Researcher: The target is the bacterial D,D-heptose 1,7-bisphosphate phosphatase, with this sequence: MNPQPAIFLDRDGTLIEDRGHLRSTAEVAFFPATVPALRRLQPHFRLFIVTNQPGVSLGEVTMADVQRVNDHVVARLRAAGVEIVAVYCCPHQRSEGCACIKPKPFFMEQAVREHGVDLGHSFTVGDHPHDVHLACNAGATGIFVLTGHGMKHRDELGADDVVAKDIEEAADIILRLRSERSHATAH

The starting minibinder is: MSEEARALFREILRQLREARERDEDEASFEFGGVRYELSRSGDFVSVYYEDPGHFVYFPIPTLERAVR

Computed backbone of the complex, before any changes:
């Protein structure tokens, strides 16, 4: 099978409201635009979630808590016709110096090995500069969203970084870029 | 998908079937010199990979399709 383009989505602040270290499904609140945006994207992209969960290392949540929340998010998306291929989760604090925490490209490289992803035509979407740097480090295109913590970190981005108001505008930008790249290839 | 990844996904599915035969939702195994820990919840599995320690959550049908 030929490599397929993908979108690597941050969970908290991008797909669902950021409420700290989530431990129960009752705390999960999807943004209204999440499902419609992902439904527009999935005909053209494999969808992955990449999430840093330092609450595990901090002792704020258990692995079972993280699994419960992730299972719920993926199940809710599947019920709405959105398929997530896999959820990659880093349980470390940044101070631990692990190999997998965003913006290290480890999970995107793992997705290449495990699922045959075309990183050059792939995107990341997230509310933290680490999500944009993740894409740069993996040879993909990063989309920064202003939901969640995005407004707080906006000043950390450079002039050439792609900024979207939310996941809906991120989808608009991604689809436009896909169309432009397709027309350029045809010429 | 690499052949190593396909073989790992087949092993994960085998371990899940054997755990279910034991009426269990968890398994630990070694594959290619690396230790893995599985935790099943309904149609999902959490797979712990060592070094670096991280977790990948899969819908089980997604794994089944990947190894065909």
């Amino acid at each position: 099978m030929n490599p397929q383009p993908a979108i690597f989505l941050d969970r908290d602040g991008t797909l669902i409201e950021d409420r700290g270290h989530l431990r129960s499904t009752a705390e999960v609140a999807f943004f209204p635009a999440t499902v419609p945006a992902l439904r527009r994207l999935q005909p053209h992209f494999r969808l992955f979630i990449v999430t840093n969960q330092p609450g595990v290392s901090l002792g704020e949540v258990t692995m079972a808590d993280v699994q419960r929340v992730n299972d719920h998010v993926v199940a809710r998306l599947r019920a709405a016709g959105v398929e997530i291929v896999a959820v990659y989760c880093c349980p470390h604090q940044r101070s631990e110096g692990c190999a997998c925490i965003k913006p290290k490209p480890f999970f995107m490289e793992q997705a290449v090995r495990e699922h045959g992803v075309d990183l050059g035509h792939s995107f990341t979407v997230g509310d933290h500069p680490h999500d944009v740097h993740l894409a740069c480090n993996a040879g993909a295109t990063g989309i920064f969203v202003l939901t969640g913590h995005g407004m707080k970190h906006r000043d950390e981005l450079g002039a050439d970084d792609v900024v979207a108001k939310d996941i809906e505008e991120a989808a608009d930008i991604i689809l436009r870029l896909r169309s432009e790249r397709s027309h350029a290839t045809a010429h | 998908m690499s052949e190593e990844a396909r073989a790992l996904f087949r092993e994960i599915l085998r371990q899940l079937r054997e755990a279910r035969e034991r009426d269990e939702d968890e398994a630990s195994f070694e594959f290619g010199g690396v230790r893995y820990e599985l935790s099943r919840s309904g149609d999902f599995v959490s797979v712990y990979y060592e070094d670096p320690g991280h977790f990948v959550y899969f819908p089980i049908p997604t794994l089944e399709r990947a190894v065909r």

Modeller: Every structure and effect on binding here is a prediction, presumably a sensible guess, and none is a measurement.

Researcher: What do the swaps S39T, S41G and F58A do to the starting binder?

Modeller: They are predicted to weaken binding, so the start remains the incumbent, the best design so far. Position 39 loses its backbone hydrogen bond to target Q67, and G41 gives up a light touch on target Q67 and D71. A58 still meets target A86, but presumably covers it less well than a ring. New hydrogen bonds elsewhere do not appear to compensate.

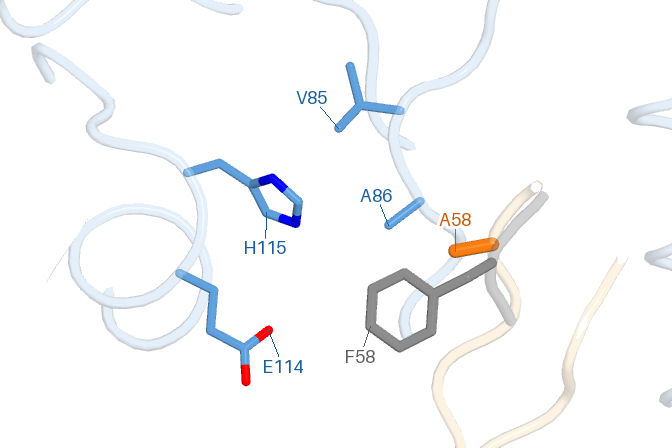
F58A beside target V85, A86, E114 and H115, with the old side chain gray, the new one orange and target residues blue. Dashes in these pictures mark polar contacts in a single prediction; the description keeps to bonds found in a majority of the models.

Researcher: What about S46N, P52E and F55L?

Modeller: That design is a far poorer predicted binder and is dropped. N46 gains a hydrogen bond to target D71, but loop residue 52 loses target A99 and C100, and L55 trades contact with target P91 for C89. Binder Y57 also loses its hydrogen bond to the backbone of target Q67. Glutamate may suit the largely nonpolar patch around 52 badly, though its effect is not isolated.

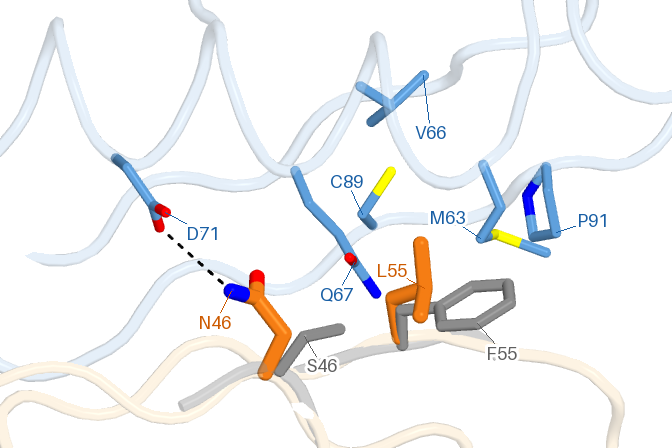
F55L and S46N with target M63, Q67, D71, C89 and P91.

Researcher: And A5K, R40Y and S46N?

Modeller: These are predicted to impair binding greatly, so the start stays. K5, in the first helix, puts a positive charge near target R113, where a long, like-charged side chain plausibly fits poorly. Binder S2 loses its backbone hydrogen bond to that arginine, and binder S39 and D43 lose their bonds to target Q67 and R78. Y40 makes no lasting contact, while N46 still lies against target Q67.

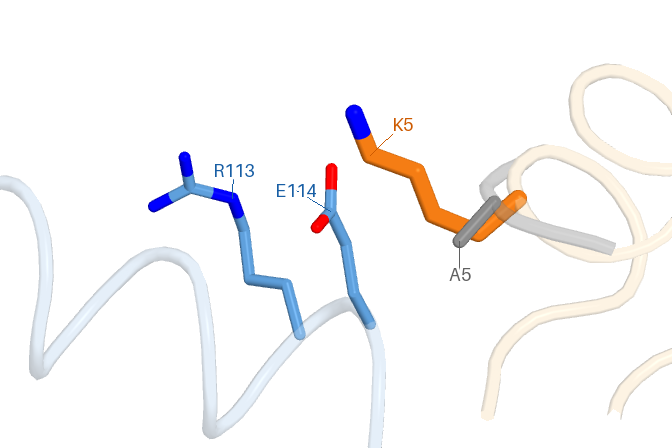
A5K next to target R113 and E114.

Researcher: How do Y49Q, F55M and R65K fare?

Modeller: They are predicted to weaken binding sharply, and none is kept. Q49 loses the tyrosine's hydrogen bond to target E114, and K65 loses the salt bridge to target E83, perhaps because both have less reach. M55 keeps the backbone bond to target C89 but no longer rests on target P91.

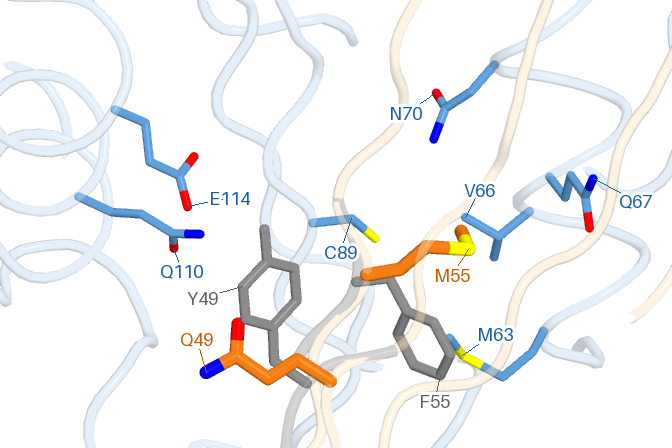
F55M and Y49Q with target M63, C89, Q110 and E114.

Researcher: What happens with F44D, H54Y and Y57L?

Modeller: This design is a far better predicted binder and becomes the incumbent. D44 takes over the salt bridge to target R78 from binder D43, despite sitting near the negative target D71. On the fourth strand, L57 keeps the backbone bond to target V87 and shifts toward target D71 and V74, which F44 used to cover. Y54 makes the same contacts as histidine with target F106, F107 and Q110, perhaps filling that aromatic patch better. No single swap can take the credit.

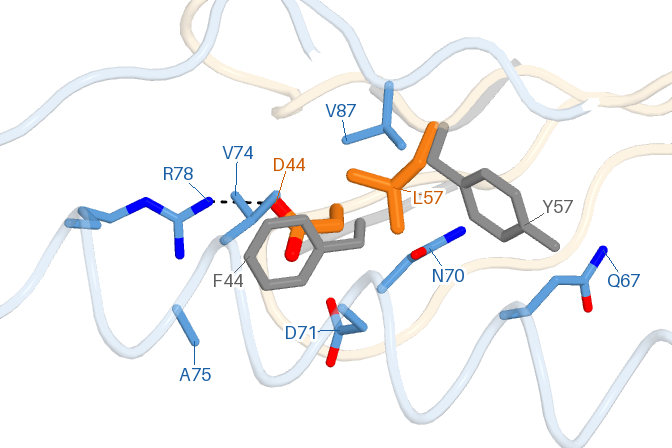
Y57L and F44D with target N70, D71, V74, R78 and V87.

Researcher: From there, what do D43L, V56I and F58K do?

Modeller: They are predicted to impair binding and are set aside. L43 leans on target R78, and I56 keeps the contact with target Y88. K58 forms a salt bridge with target E114 but leaves target A86, while binder P52 loses target F106. A charge pair may be poor compensation for that nonpolar contact.

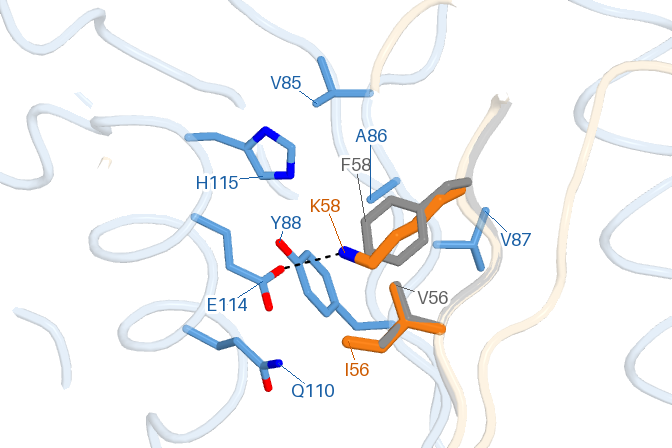
V56I and F58K with target A86, Y88 and E114.

Researcher: And D43E, P52I and L57M?

Modeller: Predicted binding is about the same, so the incumbent stays. E43 makes a salt bridge with target R78 and I52 adds target A99, while M57 exchanges target V74 for Q67 and keeps its backbone bond. Methionine seems an acceptable substitute for leucine, and the added contacts bring no evident net gain.

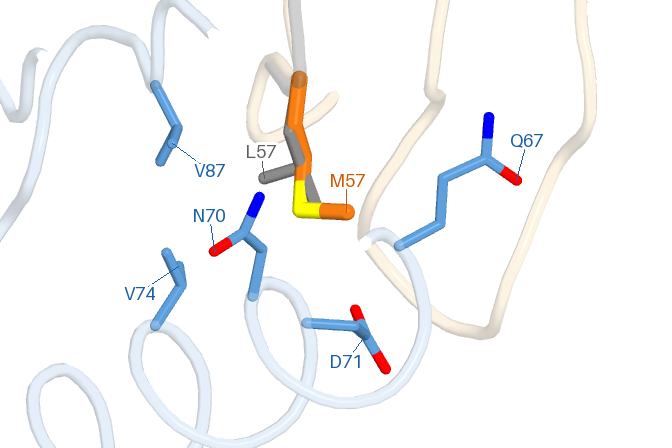
L57M among target Q67, N70, D71, V74 and V87.

Researcher: What comes of A5F, Y48N and F55A?

Modeller: The result is a much poorer predicted binder, and it is discarded. The binder cannot be placed reliably, so its new contacts are unknown. In the incumbent, Y48 and F55 both cover target M63, and F55 also meets target V66, Q67 and C89. Removing both rings may strip that patch, and F5 may crowd the spot beside target E114.

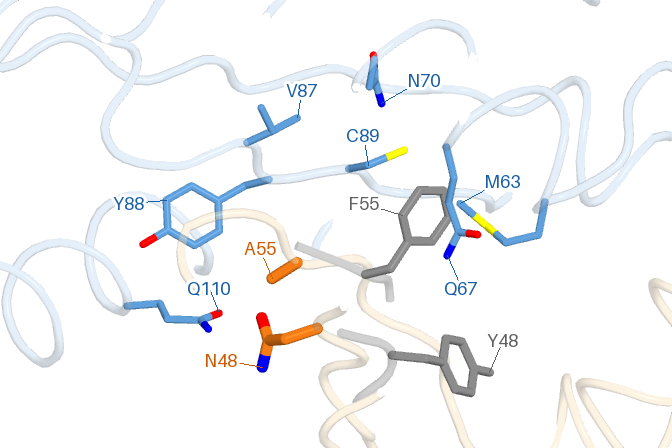
F55A and Y48N with target M63, Q67 and C89.

Researcher: How about S2T, P52K and F58Y?

Modeller: These swaps are predicted to strengthen binding, and all carry forward. Y58 keeps a ring against target A86 and adds a hydrogen bond to target E114, so it plausibly gains a polar partner without sacrificing packing. T2 retains the backbone bond to target R113 and now nestles against it too. K52 stays on target F106 but loses a backbone bond to target H92. Their separate shares are unknown.

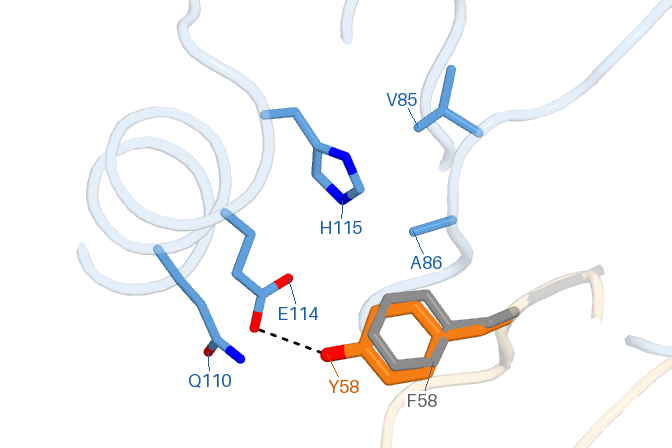
F58Y beside target A86, Q110, E114 and H115.

Researcher: What do T2D, S46N and Y48L do to that incumbent?

Modeller: They leave predicted binding essentially unchanged and are not adopted. D2 holds target R113 as threonine does, through a backbone bond that needs no particular side chain. N46 moves its hydrogen bond from target Q67 to D71, and L48 still covers target M63. The backbone bond to target H92 passes from binder G53 to K52. These look like even trades.

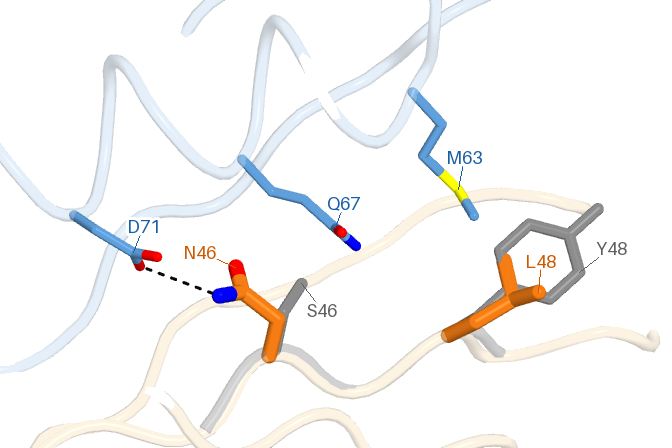
S46N and Y48L with target M63, Q67 and D71.

Researcher: And T2S, S39N and Y54F?

Modeller: This is a comparable predicted binder, so the incumbent holds. F54 loses the hydrogen bond to target Q110 but still sits against target F106, F107 and Q110, suggesting that the ring matters more than the hydroxyl. S2 keeps the backbone bond to target R113, and N39 only grazes target Q67.

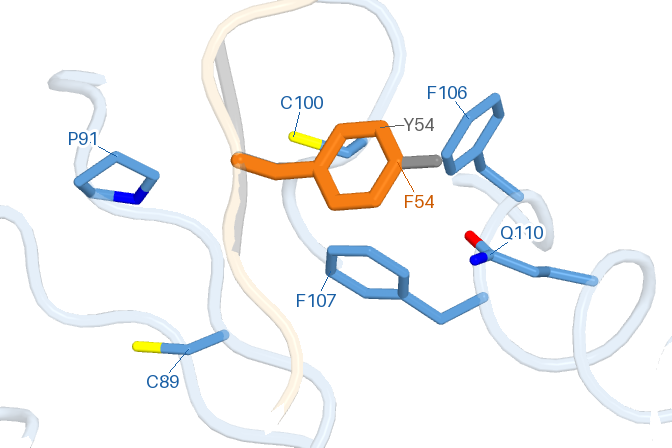
Y54F against target F106, F107 and Q110.

Researcher: What if Y54F comes with E18R and S46N?

Modeller: Again predicted binding hardly moves, and nothing is carried over. Helix position 18 has no stable contact with the target as either residue. N46 bonds to target D71 in place of Q67, and binder K52 slips off target F106. F54 keeps its ring contacts, further suggesting that the hydroxyl is dispensable.

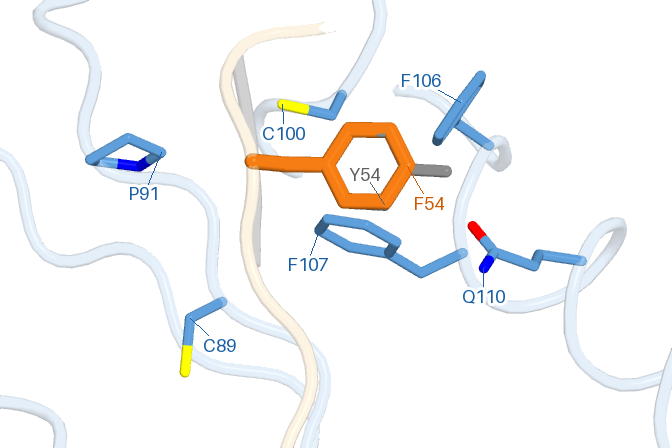
Y54F with target C89, P91, C100, F106, F107 and Q110.

Researcher: What is the effect of S41P, K52I and G53D?

Modeller: They are predicted to weaken binding, leaving the incumbent in place. P41 replaces a hydrogen bond to target D71 with packing against target Q67 and D71. I52 adds target A99, D53 adds a hydrogen bond to target H92, and the backbones of binder D43 and D44 bond to target D71. These contacts do not explain the decline, though adding proline or removing glycine might strain the strands.

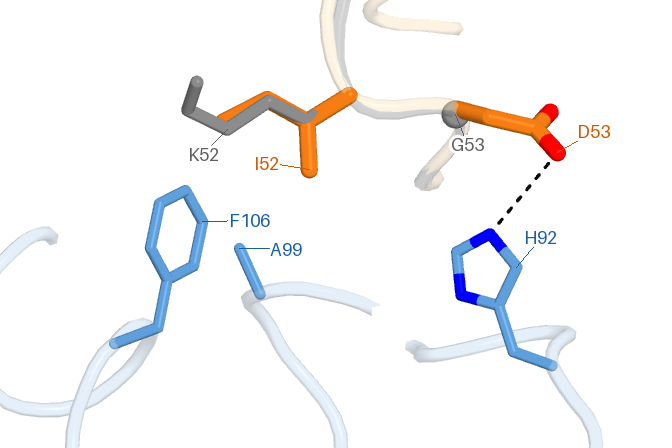
K52I and G53D near target H92, A99 and F106.

Researcher: How do A5S, S41A and T62V compare?

Modeller: Predicted binding is level with the incumbent, which stays. The small S5 adds a hydrogen bond to the backbone of target R113. Binder positions 41 and 46 lose hydrogen bonds to target D71 and Q67. In the second helix, V62 loses the bond to target E83 but lies against it and target V85. Those bonds may be minor, or the gain may offset them.

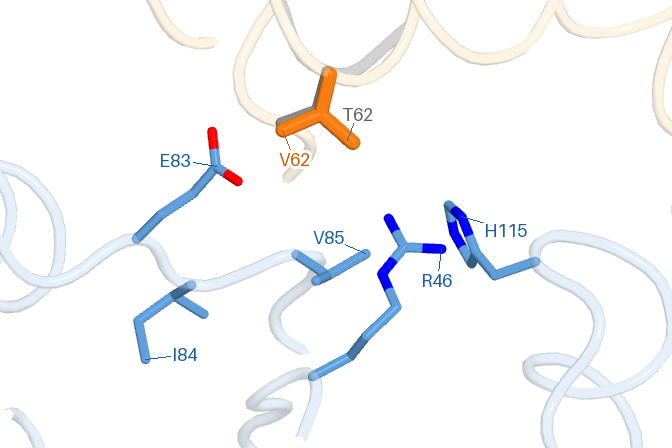
T62V beside target E83, I84 and V85.

Researcher: What about Y54W, F55Y and L57F?

Modeller: Together they are predicted to impair binding severely, and they are not kept. W54 reaches target C100 but loses target Q110. Y55 loses its packing with target V66, Q67 and C89, and F57 turns from target N70, D71 and V74 toward M63, Q67 and C89. The backbone bonds at 55 and 57 survive, so the likely trouble is fitting these larger side chains together.

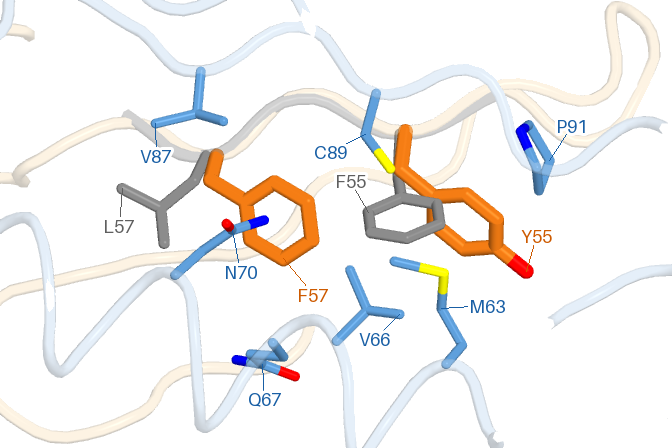
F55Y and L57F with target M63, V66, Q67, N70, V87 and C89.

Researcher: And M1I, Y48L and F55L?

Modeller: There is little change in predicted binding, and the incumbent remains. I1 meets target E114 as methionine does, while L48 only brushes target M63. L55 covers less than phenylalanine but retains target M63, Q67 and the backbone bond to target C89. That seems sufficient here, even with the hydrogen bonds from binder S41 and S46 gone.

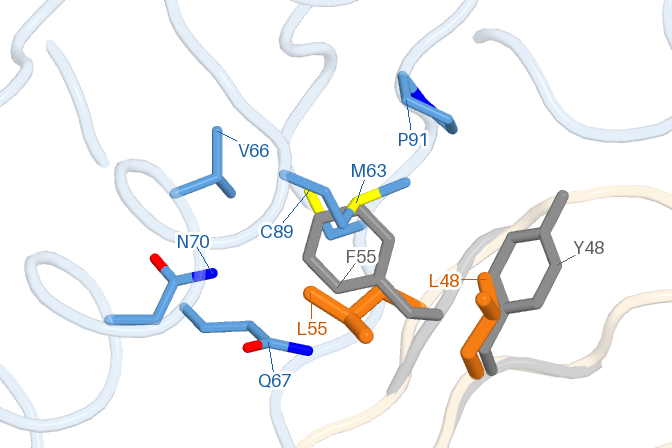
F55L and Y48L with target M63, V66, Q67, C89 and P91.

Researcher: What if F55L comes with S41A and Y48F?

Modeller: It is a similar predicted binder and does not replace the incumbent. F48 stays against target M63 without the hydroxyl, and L55 again keeps target M63, Q67 and its backbone bond. Binder positions 41 and 46 once more lose their hydrogen bonds to target D71 and Q67, which suggests that those contribute little.

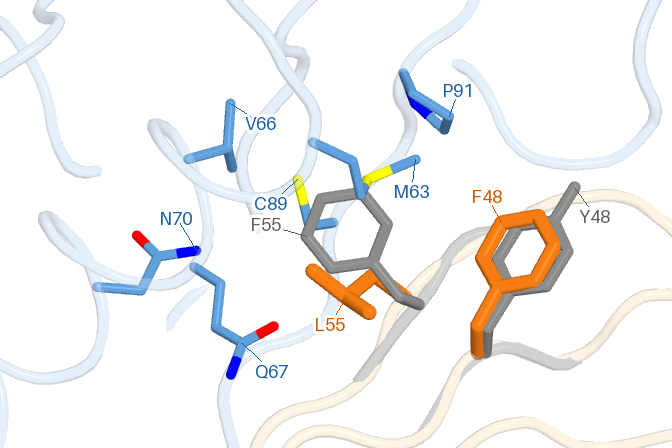
F55L and Y48F with target M63, V66, Q67, C89 and P91.

Researcher: Which design is best overall?

Modeller: The one carrying S2T, F44D, P52K, H54Y, Y57L and F58Y. It is a far better predicted binder than the start, with a confidently modelled interface. Its sequence is: MTEEARALFREILRQLREARERDEDEASFEFGGVRYELSRSGDDVSVYYEDKGYFVLYPIPTLERAVR

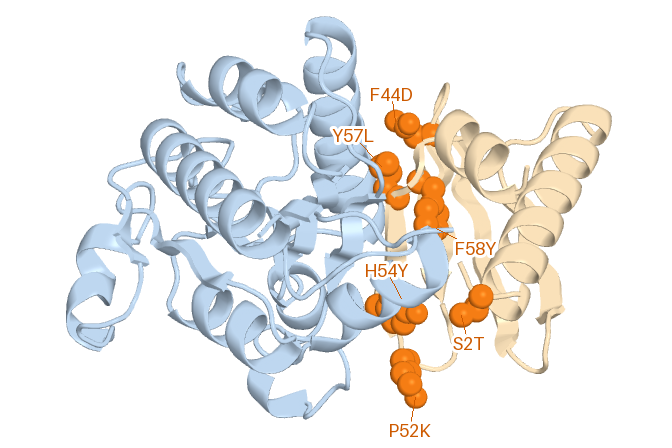
The whole final complex, with the target pale blue, the binder pale orange and side chains that differ from the start as orange spheres.

Researcher: So what does this target want from a binder?

Modeller: The predictions favor a strand whose backbone pairs with target C89 and V87 through binder positions 55 and 57, with well-sized nonpolar side chains along it. Since the swaps come in groups, each preference is an inference. Position 54 suits tyrosine or phenylalanine against target F106 and F107. Position 55 suits phenylalanine over target M63, with leucine tolerated in the later designs, and 57 suits leucine or methionine. At 58, tyrosine serves both target A86 and E114.

Around that strand, the predictions favor aspartate at 44 facing target R78, tyrosine at 49 toward target E114, arginine at 65 by target E83, a small residue at 5 and a hydrophobic one at 48. Positions 2 and 46 look more forgiving. They argue against lysine at 5 near target R113, glutamate at 52, losing the ring at 58, stripping the hydrophobic bulk from both 48 and 55, combining proline at 41 with aspartate at 53, and enlarging 54, 55 and 57 all at once.